# Side-chain replacements in a minibinder against a nucleoside deoxyribosyltransferase

The target was the nucleoside deoxyribosyltransferase of Manhattanvirus drmanhattan, or possibly one domain of it.

Target sequence: MRLYLAGPMRGYPRWNFDAFERGASALRSAGFEVASPAETDLANGFDPDAPAELFTREHLISALLRDAELVLHSDGVALMEGWRDSKGAMAERALGRAVGIPVRPVSHWLNDGPTPQEGTNE

The binder was a three-helix protein of 83 residues.

Starting sequence: MSAALRAVRKHREEAERFLDSFDPEDLIYEAVVIKAFIIILRDELKTAPLSERERRRVEREIERLQRAAEELFRRSEEKEAAQ

The site lay mainly on two helical stretches of the target, R57 to L72 and K87 to V99, with R10 contributed by a loop. All structures and binding outcomes were computed, and none was checked by experiment. Each mutant was made from, and compared with, the baseline, meaning the best design up to that point.

## Helices 2 and 3 around target R57

The first mutant, K79L, replaced a lysine in binder helix 3 that had no stable target contact. Predicted binding was improved, and this mutant became the baseline. Leucine made no stable contact either, so the interface did not explain the gain, although leucine may have favored the helix.

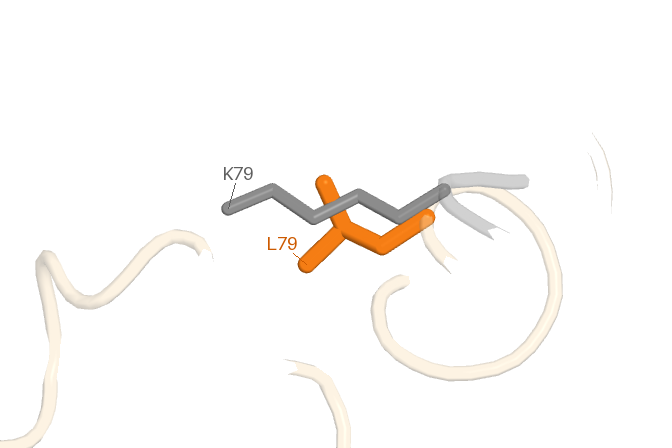
The binder replacement K79L, with the old side chain gray and the new one orange; target residues, blue in the close-ups, are too distant to appear here. Each close-up shows one of several predicted models, with close polar atoms joined by dashes; some don't hold up in repeat predictions, and the text doesn't count them.

I28S and V33I were made together in helix 2, where I28 had rested against target R57 and L60, and V33 against target A91. This mutant was far less likely to bind, by the model, and could not be placed reliably on the target. Serine may have removed needed hydrophobic surface, or isoleucine may have crowded the alanine.

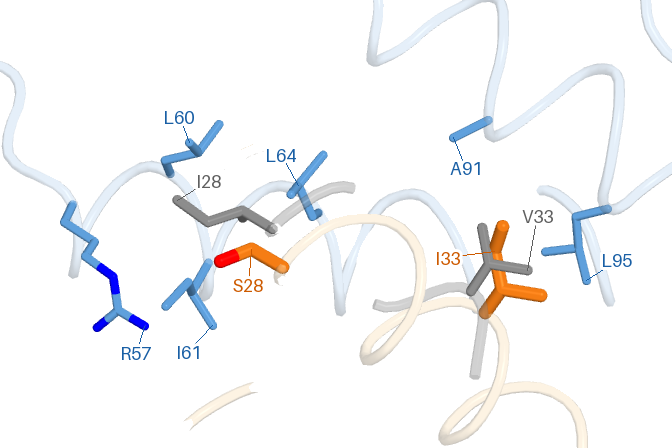
I28S and V33I, with target R57, L60, I61, L64, A91 and L95.

R53E reversed the charge of a helix 3 residue that had no persistent contact with the target. Predicted binding was essentially unchanged, and the baseline was kept. The glutamate also stayed clear of the target, which probably accounted for the tolerance.

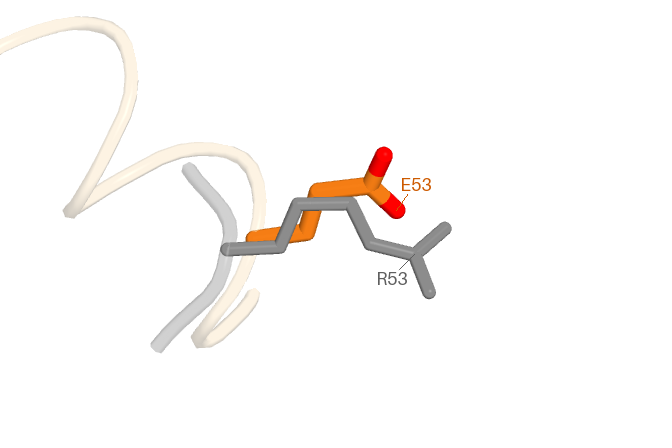
R53E, with no target residue near enough to draw.

E77A shortened a helix 3 glutamate that lay against target R57 and formed a salt bridge with it. Computed binding held steady, and E77 was retained. Alanine only grazed the arginine, suggesting that this bridge was dispensable, perhaps because binder S76 and E80 could engage the same residue.

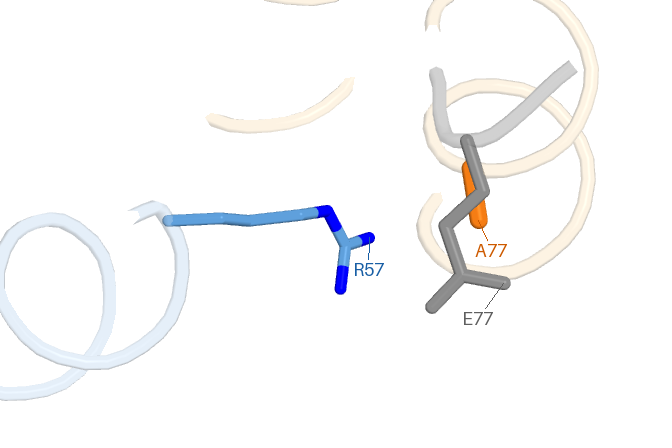
E77A, with target R57.

## The rim and center of the interface

K10D in helix 1 was paired with Y29N in helix 2. Binder K10 had touched target A98 and hydrogen-bonded to the backbone of target R97, while Y29 had contacted target L64, K87, G88 and A91. The modelled interface deteriorated, and the pair was dropped. D10 made no lasting contact, and N29 only brushed the tyrosine's former partners. Binder H11 and F18 gained contacts, but D23 lost its salt bridge to target K87, and K35 left target L65. Either shortened side chain could have been responsible.

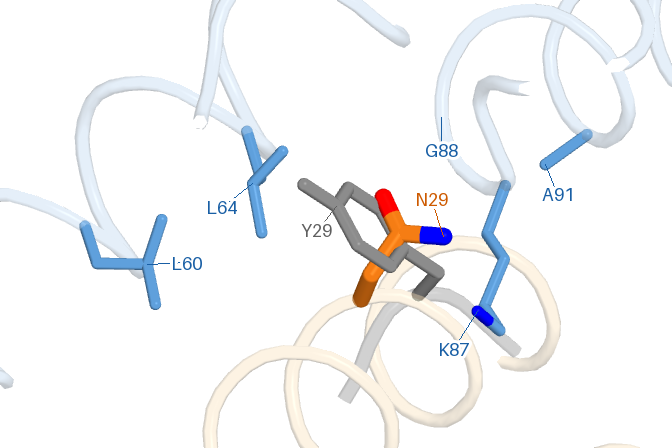
Y29N, with target L60, L64, K87, G88 and A91.

S76A removed a helix 3 hydroxyl that hydrogen-bonded to target R57. Computed binding went down sharply, and the serine was kept. Alanine scarcely reached the arginine, and binder I28 and E77 lost contact with target L60 and R57, respectively. The hydroxyl probably held the arginine in a position that suited the surrounding residues.

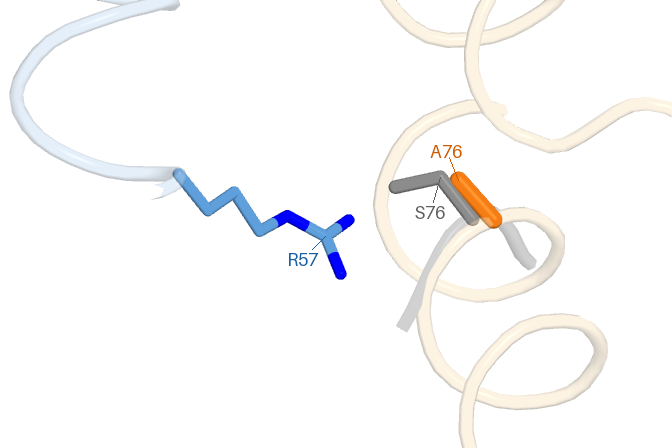
S76A, with target R57.

The next mutant combined A7E in helix 1 with D23E in the following loop. A7 had been in marginal contact with target A98 and V99, and D23 had formed a salt bridge with target K87. The modelled interface improved, and both replacements entered the baseline. E7 lay against target R97 and A98 and formed a salt bridge with the arginine, whereas E23 had no stable partner. Binder H11 gained target A91 and A94, and F22 gained target K87, although D26, Y29 and K35 lost interactions. Closer seating of helix 1 was a plausible cause, but neither replacement was isolated.

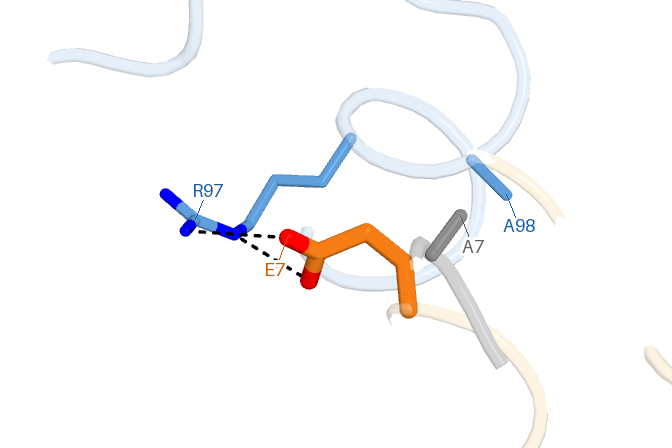
A7E, with target R97 and A98 and the old binder superimposed on the new pose.

E7A and A36G then shortened the glutamate paired with target R97 and the helix 2 alanine that rested on target L95. Predicted binding stayed about level, and neither was adopted. A7 kept only target A98, G36 skimmed target L72 and L95, and binder H11 lost its contacts. New interactions from binder D26 and Y29 to target K87, and from I28 to target I61, may have compensated.

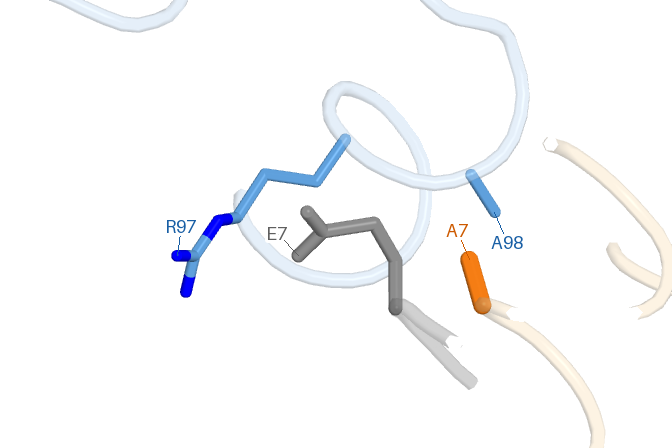
E7A, with target R97 and A98.

## Helix 2 across the hydrophobic surface

Y29F was combined with E77K. Y29 now contacted target L64, G88 and E92, hydrogen-bonding to the last, and E77 bridged to target R57. By the model, this mutant was about as likely to bind as the baseline, which was retained. F29 kept the same neighbors without the hydrogen bond, K77 still lay against the arginine, and binder I39 gained target L72. Neither polar interaction appeared essential.

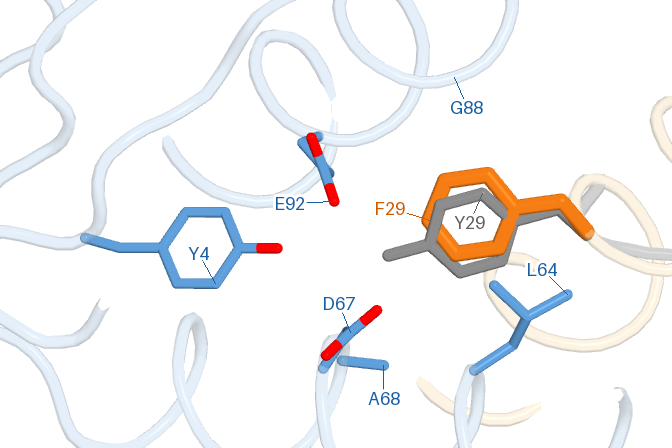
Y29F, with target Y4, L64, D67, A68, G88 and E92.

F37Y added a hydroxyl to a helix 2 ring that covered target A94, L95 and A98. Predicted binding was greatly reduced, so F37 remained. Tyrosine kept L95 and A98 but lost A94. This nonpolar patch probably offered the hydroxyl neither room nor a partner.

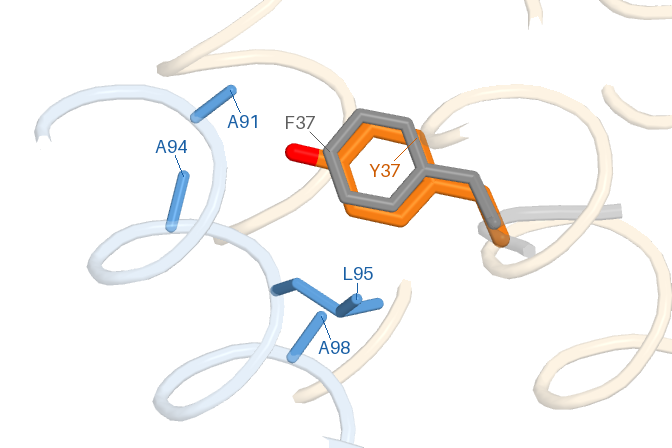
F37Y, with target A91, A94, L95 and A98.

I40T placed a smaller, polar residue where isoleucine had touched target L72, A98 and V99. Computed binding hardly moved, and the baseline stood. Threonine retained only V99, suggesting that full hydrophobic coverage mattered less at this end of the patch.

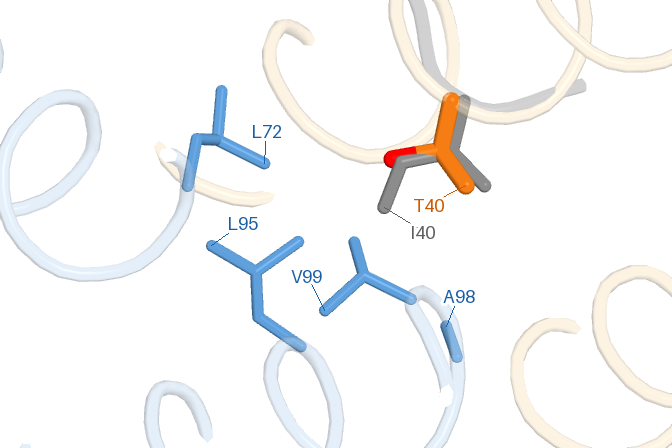
I40T, with target L72, L95, A98 and V99.

E30D shortened a helix 2 glutamate that had only slight contact with target A91. The modelled interface deteriorated severely, and the mutant was discarded. D30 formed a salt bridge with target K87, but binder F22 lost that lysine and E25 lost target R10. The new pairing may have disturbed the neighboring contacts, and aspartate is also less favorable in helices.

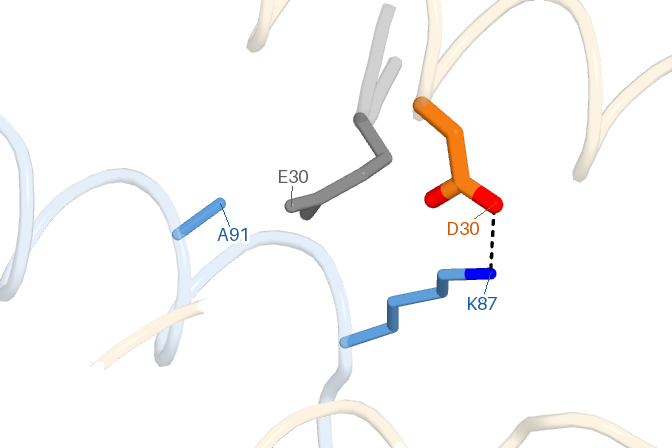
E30D, with target K87 and A91.

## Helices 1 and 2 along target K87 to A98

E7V replaced the helix 1 glutamate that contacted target A98 and bridged to target R97. Computed binding fell steeply, and E7 was kept. Valine touched only A98, and binder H11 lost target A91 and A94, while D26, Y29 and K35 regained interactions. Because the E7A/A36G mutant had tolerated similar losses, the missing bridge was an incomplete explanation. The branched valine may also have suited the helix poorly.

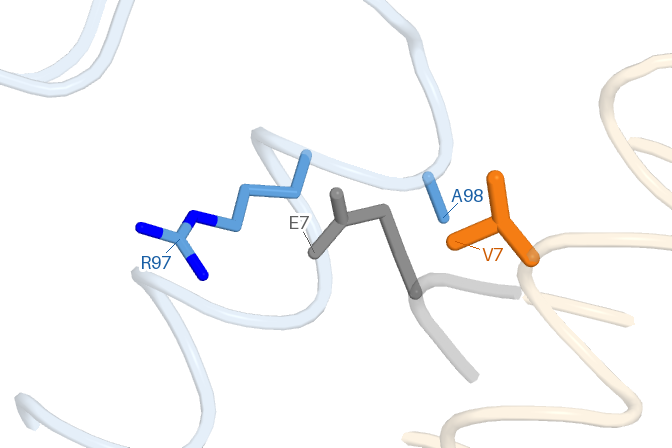
E7V, with target R97 and A98.

Y29N was next made alone, removing the ring that contacted target L64 and G88 and hydrogen-bonded to target E92. This mutant was more likely to bind, by the model, and became the baseline. N29 touched only target L64, binder I39 gained target L72, and binder K10 no longer sat near the like charge of target R97. The smaller residue may have let the binder settle differently. The earlier decline with K10D/Y29N could therefore have reflected K10D or the different background, which lacked E7 and E23.

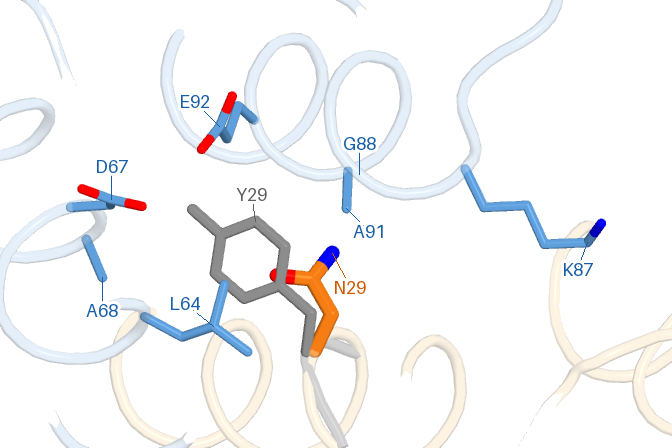
Y29N, with target L64, D67, A68, K87, G88, A91 and E92.

E30K reversed the charge of the glutamate that grazed target A91. Predicted binding was strongly reduced, and E30 stayed. Lysine found no stable partner. Binder N29 gained target K87 and A91, H11 shifted from target A91 to A98, and E7 lost its packing against target R97 and A98. Repulsion from target K87 was possible, but aspartate had also fared badly, suggesting that both length and charge mattered.

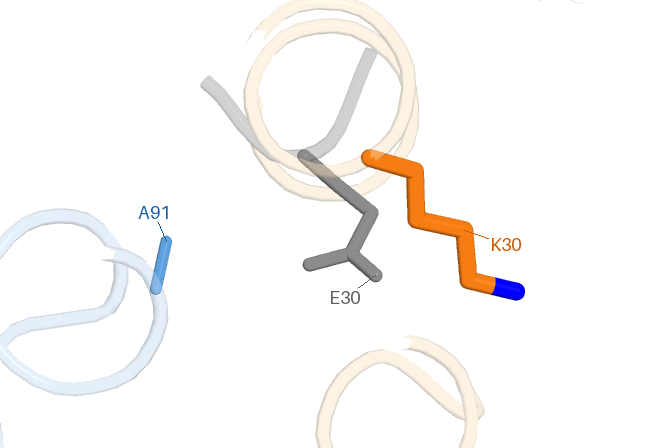
E30K, with target A91.

N29Y was paired with R64F in helix 3. N29 had touched target L64, and binder R64 had no stable target contact. The modelled interface deteriorated greatly, and neither replacement was kept. Y29 recovered its contacts with target G88 and E92, binder I39 lost target L72, and binder K10 again approached target R97. F64 made no stable contact. Restoring tyrosine undid the earlier gain, and R64F may have added a cost that the contacts did not reveal.

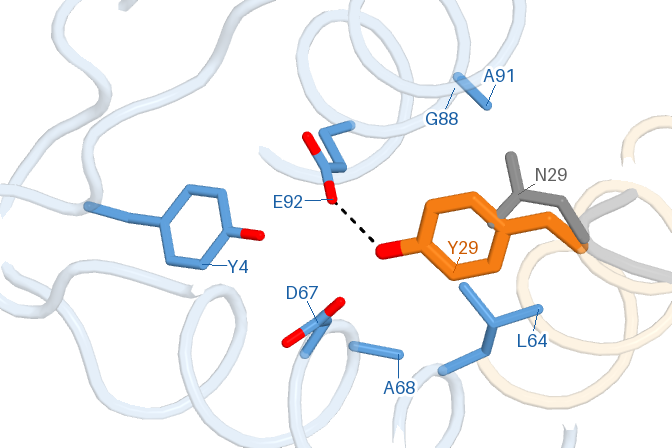
N29Y, with target Y4, L64, D67, A68, G88, A91 and E92.

## The complete interface

The best design carried A7E, D23E, Y29N and K79L. Its interface was modelled with confidence, and its predicted binding was far better than that of the starting design.

Final sequence: MSAALREVRKHREEAERFLDSFEPEDLINEAVVIKAFIIILRDELKTAPLSERERRRVEREIERLQRAAEELFRRSEELEAAQ

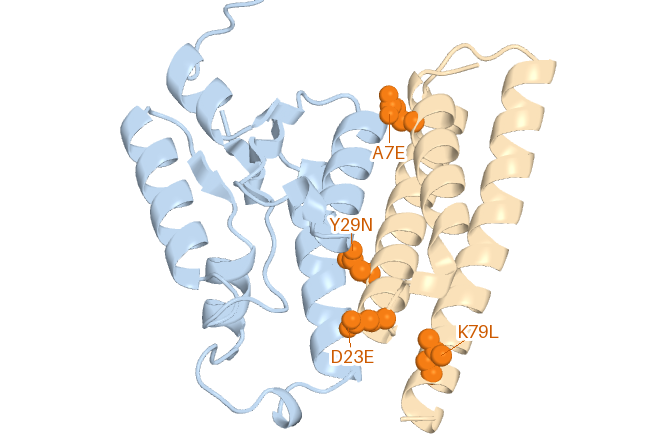
The final complex, with the target pale blue, the binder pale orange and side chains that differ from the start as orange spheres.

The predictions favored a hydrophobic face on binder helix 2, with I28, V32, V33, A36, F37, I39 and I40 covering the target's leucines, alanines and V99. Position 37 preferred phenylalanine to tyrosine, whereas position 40 tolerated threonine. Position 29 did better with asparagine than tyrosine once E7 and E23 were present.

Around that face, the model favored the S76 hydroxyl at target R57, glutamate at binder position 7 facing target R97, and glutamate at position 30 despite its slight contact. Binder E25, D26 and E80 also met target arginines but were not varied, while position 77 was permissive. The replacements to avoid, by the model, were S76A, F37Y, E7V, E30D and E30K, along with the pairs I28S/V33I, K10D/Y29N and N29Y/R64F.